Editing an antibody Fv against a Lactobacillales 3'-5' exonuclease

The target is a 3'-5' exonuclease from Lactobacillales, or possibly one domain of it: MKNKELIYWVDLTGPAVFDEIVRLTIMDINNNVLFNHTFNTKLVDWWYSDLNGIKPEETYNEQQFENYKNKIQTIFNHASKLITFNASTFFLEKQGINLINKQIIDLADPFRVAGDENDTIDNLCTYYGYKLPDNIYSRTGINYAKAINYCWHKMGSNRKA

The starting binder is this pair of heavy and light variable domains: VH: QVQLVQSGAEVKKPGASVKVSCKASGYTFTDDSMHWVRQAPGQGLEWMGYILPNTGVSKYHQNFKDRVTMTRDTSISTAYMELSRLRSDDTAVYYCARINRKSGGTYAFDYWGQGTTVTVSS VL: DIVMSQSPSSLSASVGDRVTITCKSSQSLWVSELRIYLLAWYQQKPGKSPKLLIYWGSKLASGVPDRFSGSGSGTDFTLTISSLQPEDFATYYCQQGLNWVTFGQGTKLEIK

Backbone model:
């Protein structure tokens, strides 16, 4: 399967160099889910545990990121463009994913460049009229990936007008 | 009472290796990250890398990646840093320091070991 | 590869003075999920380990006197000592932990 453009969403244990990916969702621009897993980090708690809607105990029976590394790499190898929100490629690359020659479009970048501290996925969704579940524990990686895809298409429609 | 206690001072010749230990107490060793930072005489702080005691995963700053190995023994709550192929400019105080990874933590180096002086002299 | 540039490299001051030390990062230290800056300040006295003073750019660490304060945003950060005490003569470092770990080069604060 060839997907030149993919959407991805990443949840982390925290923002620092030693943090790890705890959830990854990858989707094409037609909302077909190509990957959707949480990972066992072997931690009983992490800094972001009440912010991403993932409780540490929900991950205890999951596989580690390393067990999926080759599958994740194969999925990304079929794409030239990756669209995301507030997800540095640092953690994917640190955890062994090669993203050389990919165009990375982070929908949070305009906020970062402008120093705009209202750089949340919720604010992006509100601007473009997309509704995420109100309860953070009801939100899935698929919810976020669909939100990114919706907002990306809205941005593309504005450019073509 | 978080406490990080390091092994004693070392004097080494160029080309040798040194292994510094850091014993943790007062917290759950496997919950947090352990980092190594050195300071040459009269100089600033230089981050060397970290180890995650729960998994044993380590990552090193590029300046050290060919010469440093960080390990741990969870049964005695102890982290180790080994630096090989020592040179005179490796003379420094070597610190271990932790970052609390749990929710509510400072996400900063809130506890440091006392430092281990390593002298490399020809 | 976030570079931390600290100034001044040294200064002399008297007990009771107001002192400021600045730190500039090569990129923003903003953490969106917690709406904080991942920037810390440390104090180090000769022969001693560093001691955490300020975390998240502006939060005072436990047991640190309130004459210490941190401020700033984006890439520009300041440590302030409002009324210098004899025990405050030390070297001060800023540090970021967002993308690897880097320290500023240090500011030596000496008694005049």
């Amino acid at each position: 399967m060839k997907n030149k453009e993919l959407i991805y969403w990443v949840d982390l244990t925290g923002p620092a160099v030693f943090d790890e990916i705890v959830r990854l969702t990858i989707m094409d621009i037609n909302n077909n889910v190509l990957f959707n897993h949480t990972f066992n980090t072997k931690l009983v708690d992490w800094w972001y545990s009440d912010l991403n809607g993932i409780k540490p105990e929900e991950t205890y029976n999951e596989q580690q990121f390393e067990n999926y590394k080759n599958k994740i790499q194969t999925i990304f190898n079929h794409a030239s463009k990756l669209i995301t929100f507030n997800a540095s490629t640092f953690f994917l690359e640190k955890q062994g994913i090669n993203l050389i020659n990919k165009q990375i479009i982070d929908l949070a970048d305009p906020f970062r460049v402008a120093g705009d501290e209202n750089d949340t996925i919720d604010n992006l969704c509100t601007y473009y009229g997309y509704k995420l579940p109100d309860n953070i524990y009801s939100r899935t990686g698929i919810n976020y990936a669909k939100a990114i895809n919706y907002c990306w298409h809205k941005m593309g429609s504005n450019r073509k007008a | 009472q978080v406490q990080l206690v390091q092994s004693g001072a070392e004097v080494k010749k160029p080309g040798a290796s040194v292994k510094v230990s850091c014993k943790a107490s007062g917290y759950t060793f496997t919950d947090d990250s352990m980092h190594w930072v050195r300071q040459a005489p009269g100089q600033g702080l230089e981050w060397m890398g970290y180890i995650l005691p729960n998994t044993g995963v380590s990552k090193y700053h590029q300046n050290f990646k060919d010469r440093v190995t960080m390990t741990r023994d969870t049964s005695i709550s102890t982290a180790y840093m080994e630096l090989s192929r020592l040179r005179s400019d490796d003379t420094a105080v070597y610190y271990c320091a932790r970052i609390n990874r749990k929710s509510g933590g400072t996400y900063a180096f809130d506890y440091w070991g006392q430092g281990t002086t390593v002298t490399v002299s020809s | 590869d976030i570079v931390m540039s600290q100034s001044p490299s040294s200064l002399s001051a008297s007990v009771g003075d107001r002192v400021t030390i600045t730190c500039k990062s090569s990129q923003s230290l903003w953490v969106s999920e917690l709406r904080i800056y991942l920037l810390a300040w440390y104090q180090q006295k000769p022969g001693k380990s560093p001691k955490l003073l300020i975390y998240w750019g502006s939060k005072l660490a436990s047991g640190v006197p309130d004459r210490f304060s941190g401020s700033g945003s984006g890439t520009d950060f300041t440590l302030t000592i409002s009324s210098l005490q004899p025990e405050d003569f030390a070297t001060y470092y800023c540090q970021q932990g967002l993308n690897w770990v880097t320290f500023g080069q240090g500011t030596k604060l000496e008694i005049k």

The site is mostly loops. One target stretch runs from Pro15 through Ala16, Val17 and Phe18 to the acidic Asp19 and Glu20. Another runs from Lys42 to Trp47 and Tyr48, with Leu51 in a helix beyond. The light chain also reaches target Phe90 and an acidic patch around Glu117 and Asp119.

Binder residues are marked heavy or light, and numbering is sequential along each chain, with no antibody scheme applied. Every structure and binding outcome here comes from computation rather than measurement.

1. The first candidate changes light tryptophan 100 to methionine, and the prediction is reduced binding. In CDR-L3, the indole lies against target Val17 and Phe90, whereas methionine only grazes Val17. Heavy Asn54 also loses its hydrogen bonds to the target backbone. A thin, flexible chain probably cannot span this hydrophobic surface as a broad ring does. The starting sequence remains the working design.

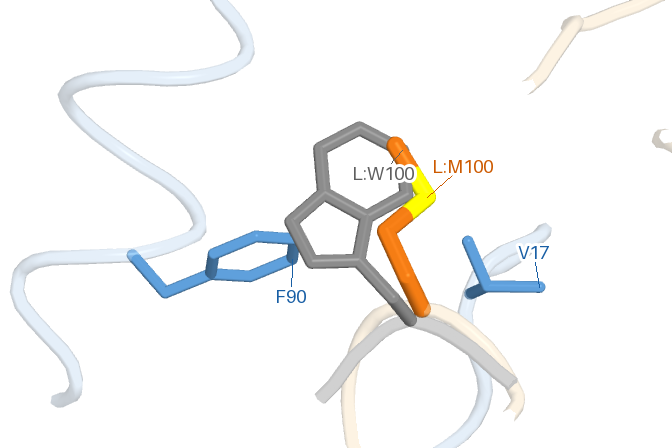
Light tryptophan 100 to methionine, with the old side chain gray, the new one orange, and target Val17 and Phe90 blue. Here and below, any dashes link polar atoms that lie close in one sampled model; the discussion ignores those that don't recur across predictions.

2. Consider heavy tyrosine 107 to arginine. Relative to the working design, predicted affinity is sharply lowered. This CDR-H3 tyrosine nestles among target Pro15, Ala16, Phe18 and Trp47 and hydrogen-bonds to Asp19. With arginine, the binder cannot be placed reliably. Arginine could in principle pair with the aspartate, but it is presumably a poor match for the largely nonpolar surroundings.

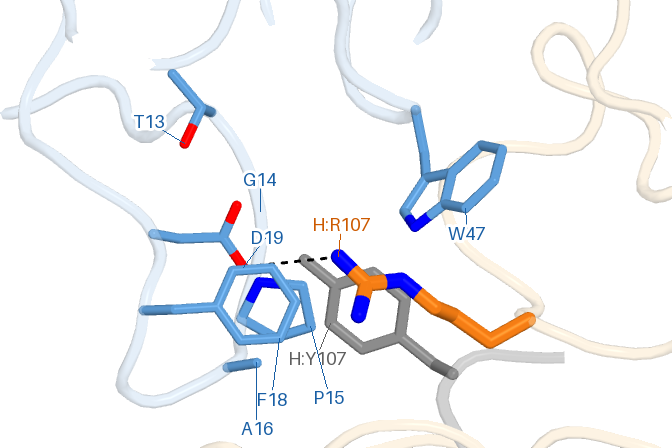
Heavy tyrosine 107 to arginine, beside target Pro15, Ala16, Phe18, Asp19 and Trp47.

3. If you change heavy tyrosine 107 to serine, modelled binding goes down steeply. Serine finds a hydrogen bond to target Tyr48 but gives up the ring's packing and the bond to Asp19. The binder shifts, and heavy His35 leaves target Phe18. Keeping a hydroxyl is apparently no substitute for the ring, so tyrosine stays.

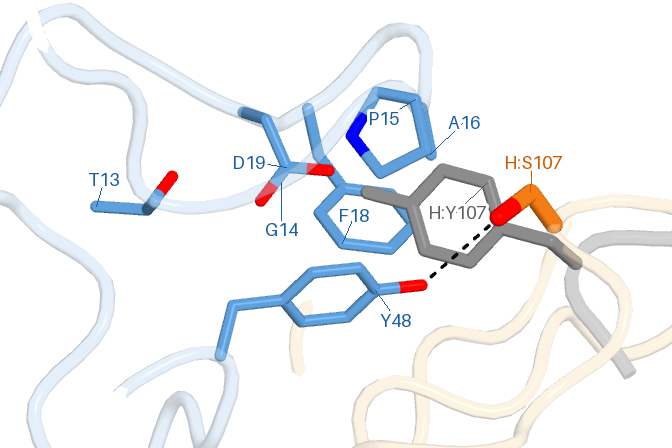
Heavy tyrosine 107 to serine, with target Pro15, Phe18, Asp19 and Tyr48.

4. The predicted affinity conferred by heavy arginine 101 to methionine roughly equals that of the working design. Methionine preserves the packing against target Phe18 and Leu43, while the salt bridge to Glu20 and the main-chain hydrogen bond to Trp47 disappear. This suggests that arginine's long hydrocarbon stem matters more here than its charge. The edit is not carried forward.

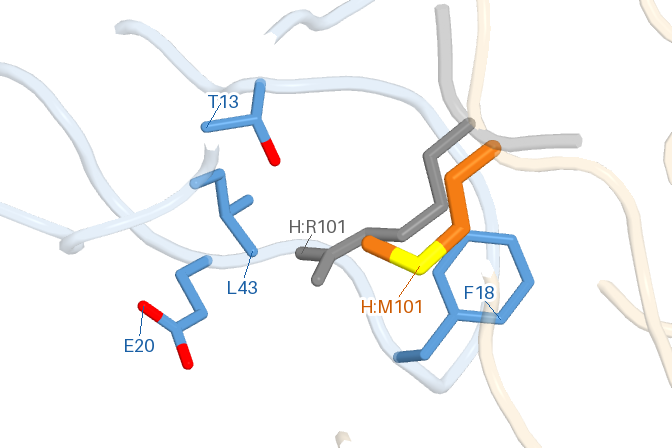
Heavy arginine 101 to methionine, near target Phe18, Glu20 and Leu43.

5. Next is heavy aspartate 31 to isoleucine, which is predicted to reduce binding. The CDR-H1 aspartate only brushes target Leu43 and Val44, and isoleucine settles onto Val44. Elsewhere, though, heavy His35 leaves target Phe18, and hydrogen bonds vanish from heavy Asn54 to target Lys42 and from heavy Ser103 to target Asp45. Those losses may outweigh the local gain.

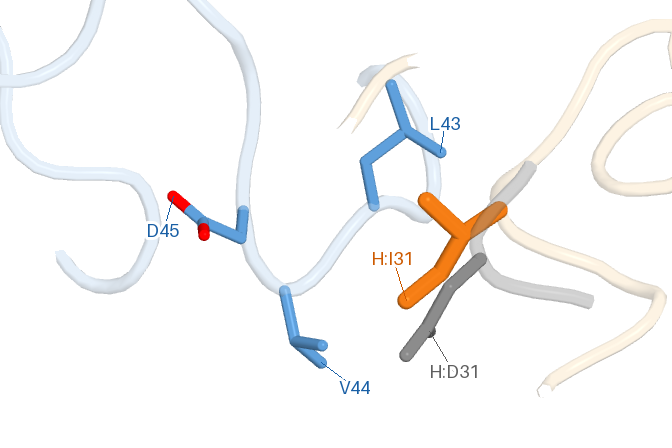
Heavy aspartate 31 to isoleucine, facing target Leu43, Val44 and Asp45.

6. Take heavy lysine 102 to arginine together with heavy tyrosine 107 to asparagine. Computed affinity is greatly lowered. In the working design the lysine rests against target Asp45, but this candidate has no trustworthy placement to compare. Losing the tyrosine ring is the likelier cause, given the earlier edits there, although the pair cannot be separated.

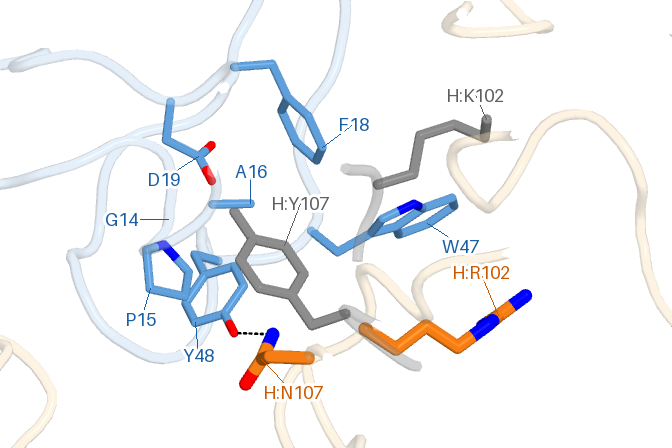
Heavy tyrosine 107 to asparagine and lysine 102 to arginine, with target Pro15, Phe18, Asp19, Trp47 and Tyr48.

7. Change heavy leucine 52 to serine, and expected binding falls a long way. This CDR-H2 leucine leans on target Glu20, and with serine the arrangement of the complex becomes uncertain. That modest contact does not explain so large a loss. Perhaps the leucine also helps shape its own loop.

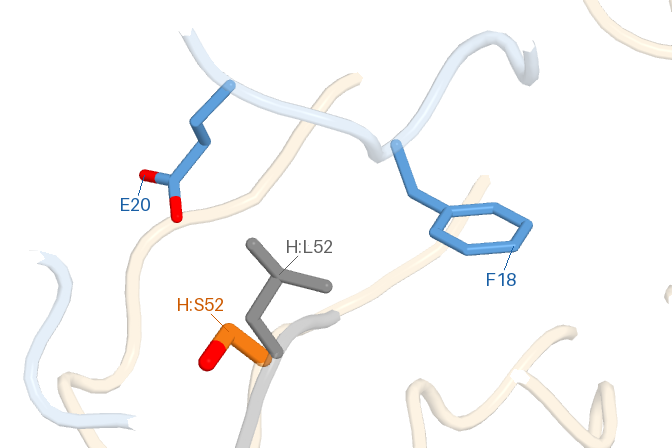
Heavy leucine 52 to serine, overlaid on the earlier design's pose, with target Phe18 and Glu20.

8. With heavy tyrosine 107 to isoleucine plus light leucine 98 to phenylalanine, predicted affinity trails far behind the working design's. Both original residues touch target Pro15, and no dependable binding mode emerges for their replacements. Isoleucine is hydrophobic but lacks tyrosine's flat face and hydroxyl, a plausible problem, though the larger light-chain residue could also contribute.

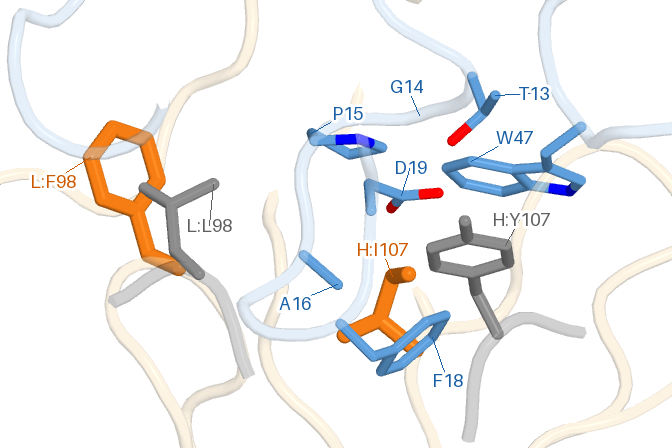
Heavy tyrosine 107 to isoleucine and light leucine 98 to phenylalanine, overlaid on the earlier pose, with target Pro15, Phe18 and Trp47.

9. This candidate combines heavy tyrosine 50 to asparagine with light tryptophan 30 to tyrosine. The prediction is much weaker binding. Heavy Tyr50 covers target Val17 and Phe18, while light Trp30 lies along target Glu117 and hydrogen-bonds to Asp119. The new model is too uncertain to read contacts from. Both edits shrink a contacting side chain, and either could be responsible.

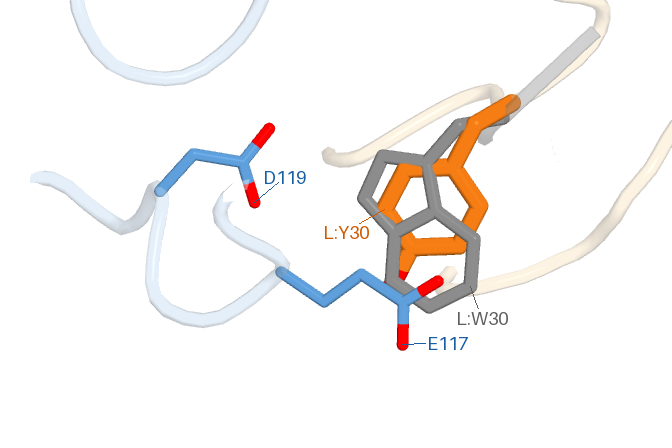
Light tryptophan 30 to tyrosine, superimposed on the earlier pose, with target Glu117 and Asp119.

10. Consider light glycine 97 to tyrosine. Modelled affinity is drastically lowered. The glycine brings CDR-L3 close enough for a main-chain hydrogen bond with target Val17, and the tyrosine version finds no convincing fit. A large ring may simply lack room there. The working design is still the starting sequence.

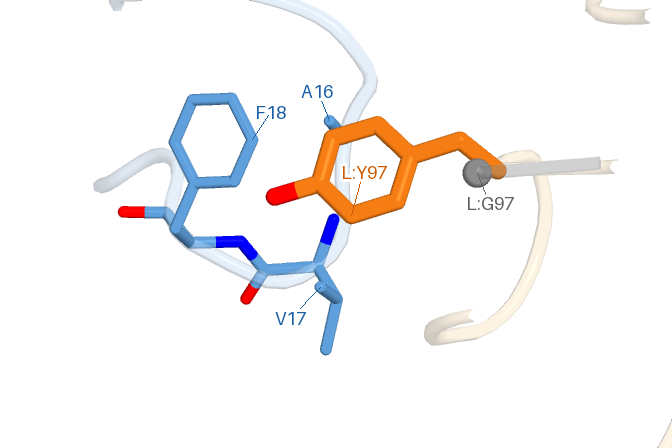
Light glycine 97 to tyrosine, superimposed on the earlier pose, with target Ala16, Val17 and Phe18.

11. If you change light leucine 34 to methionine, predicted binding goes up. In CDR-L1, leucine touches target Trp47, Tyr48 and Leu51; methionine keeps both aromatics and trades Leu51 for Pro15. Its unbranched chain may bridge the two target loops more comfortably. Other contacts move too: heavy Leu52 gains target Phe18, heavy Arg101 switches its salt bridge from target Glu20 to Asp19, and light Gly97 loses its bond to target Val17. This becomes the working design.

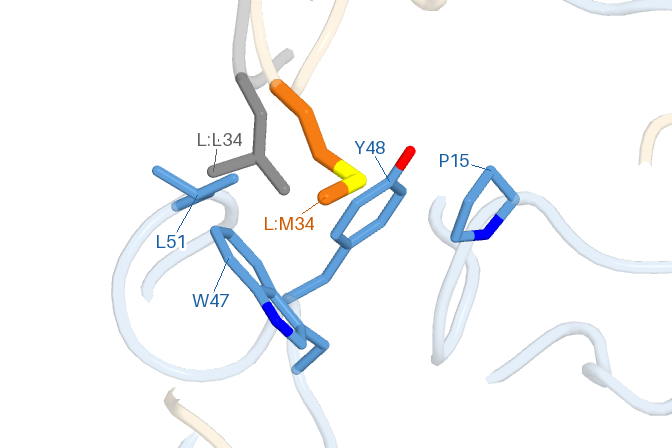
Light leucine 34 to methionine, among target Pro15, Trp47, Tyr48 and Leu51.

12. The computed affinity conferred by heavy serine 33 to tryptophan with heavy glycine 105 to histidine falls far short of the working design's. Tryptophan meets target Phe18 as serine did, and histidine replaces glycine's backbone hydrogen bond to target Trp47 with packing. Meanwhile heavy Leu52 and Arg101 lose target Phe18, and heavy Tyr50 loses target Val17. Added bulk at either position may push these neighbours away. Neither edit is kept.

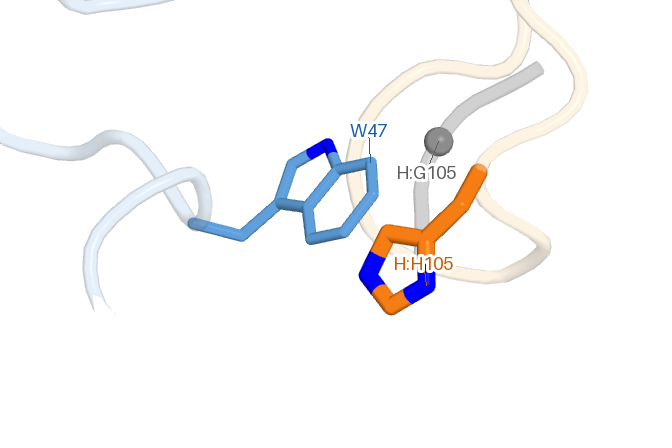
Heavy glycine 105 to histidine, beside target Trp47.

13. Now comes heavy valine 57 to aspartate with light glycine 97 to valine, a pair predicted to enhance binding. Heavy position 57 has no persistent target contact before or after. Light Gly97 only skims the target by this stage, whereas valine sits against target Ala16, and light Leu98 regains target Pro15. Heavy Arg101 returns to target Glu20. A compact side chain may fill a space too small for tyrosine, but this candidate cannot apportion the credit. Both edits enter the working design.

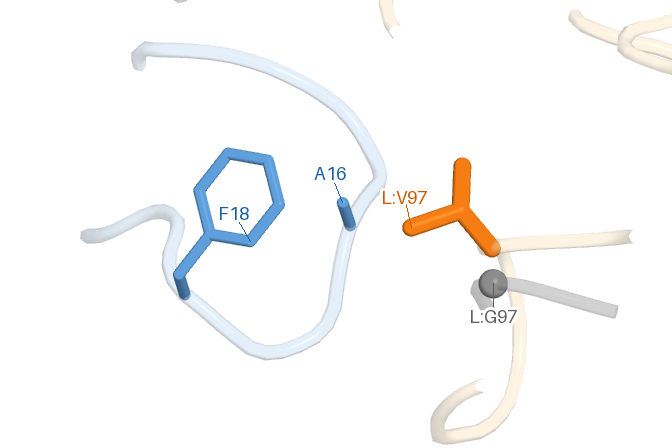
Light glycine 97 to valine, with target Ala16 and Phe18.

14. Take heavy asparagine 54 to phenylalanine. Expected affinity is neither appreciably raised nor lowered. Asparagine now makes only glancing contact with target Thr41, Lys42 and Leu43. The ring lies against target Lys42 and Val44, but heavy Arg101 loses its salt bridge to target Glu20. These changes may cancel, or both may matter little. Asparagine stays.

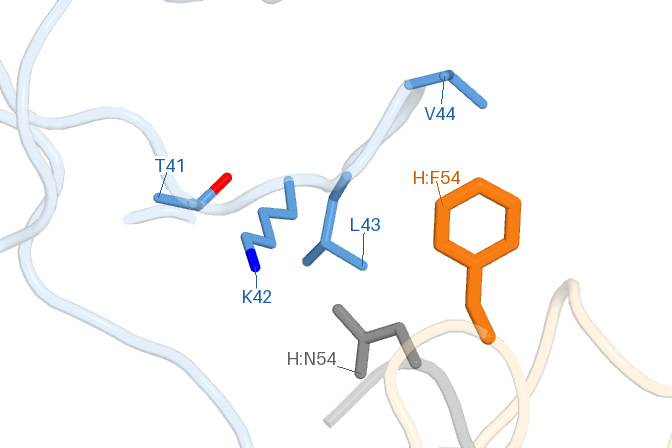
Heavy asparagine 54 to phenylalanine, alongside target Thr41, Lys42, Leu43 and Val44.

15. Change light glutamate 33 to leucine, and modelled binding goes up. Glutamate touches and hydrogen-bonds to target Tyr48. Leucine gives up that bond but covers both Tyr48 and Leu51, so this patch seems to prefer a nonpolar partner. Heavy Leu52 regains target Phe18, and heavy Asp57 reaches target Lys42. The gain comes despite lost CDR-H3 polar contacts and heavy Asp31 approaching the like-charged target Asp45. The working design takes the leucine.

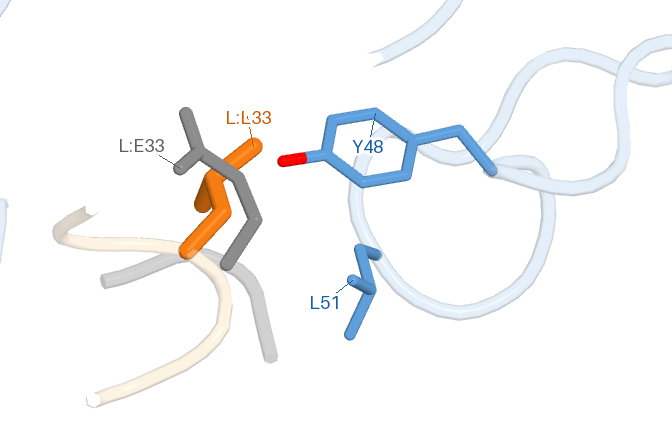
Light glutamate 33 to leucine, with target Tyr48 and Leu51.

16. The predicted affinity conferred by light valine 97 to alanine trails that of the working design. Valine here presses against target Ala16 and Val17 and makes a main-chain hydrogen bond to Val17. Alanine keeps only the bond, and light Val101 also loses target Val17. This single edit supports a role for valine's branched side chain: alanine seems too small, as tyrosine seemed too large. Valine is retained.

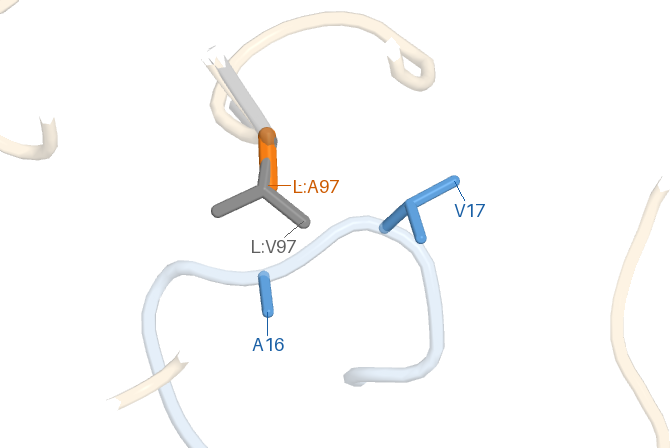
Light valine 97 to alanine, next to target Ala16 and Val17.

The best design overall is candidate 15, which carries heavy valine 57 to aspartate, light glutamate 33 to leucine, light leucine 34 to methionine and light glycine 97 to valine. Its interface is confidently modelled, and it is predicted to bind far better than the start.

Its sequence is: VH: QVQLVQSGAEVKKPGASVKVSCKASGYTFTDDSMHWVRQAPGQGLEWMGYILPNTGDSKYHQNFKDRVTMTRDTSISTAYMELSRLRSDDTAVYYCARINRKSGGTYAFDYWGQGTTVTVSS VL: DIVMSQSPSSLSASVGDRVTITCKSSQSLWVSLMRIYLLAWYQQKPGKSPKLLIYWGSKLASGVPDRFSGSGSGTDFTLTISSLQPEDFATYYCQQVLNWVTFGQGTKLEIK

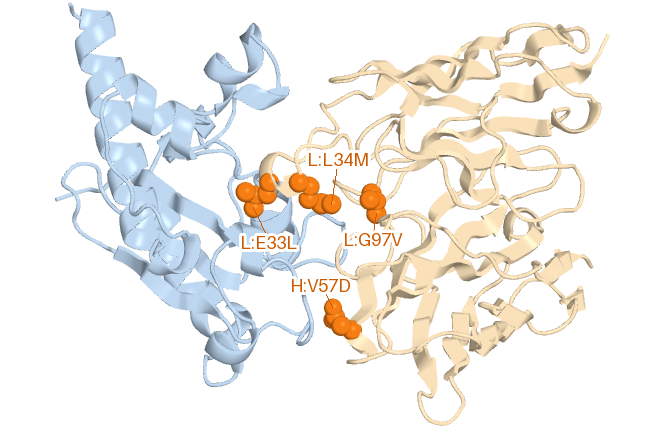
The whole final complex, with the target pale blue, the binder pale orange, and side chains that differ from the start as orange spheres.

The predictions favor a binder that surrounds the target's Pro15 to Phe18 loop with well-fitted aromatic and nonpolar side chains. Keep tyrosine at heavy 107, against that loop and target Trp47, tryptophan at light 100, across target Val17 and Phe90, and leucine at heavy 52. Heavy Tyr50 and light Trp30 also look worth keeping, though they were only changed together. The models further favor valine at light 97, with leucine at light 33 and methionine at light 34 around target Tyr48.

Polar contacts are less clear-cut. Light Ser32, Arg35 and Tyr37 engage the target's acidic Asp116 to Asp119 stretch but are untested. Heavy Asp57 ends up in a salt bridge with target Lys42, though its contribution is never isolated. Heavy 101 tolerates methionine and heavy 54 phenylalanine, with no predicted gain. The predictions argue against replacing the central aromatics, putting a large ring at light 97, enlarging heavy 33 and 105 together, or adding a hydrophobic contact, as at heavy 31, without checking what the rest of the interface gives up.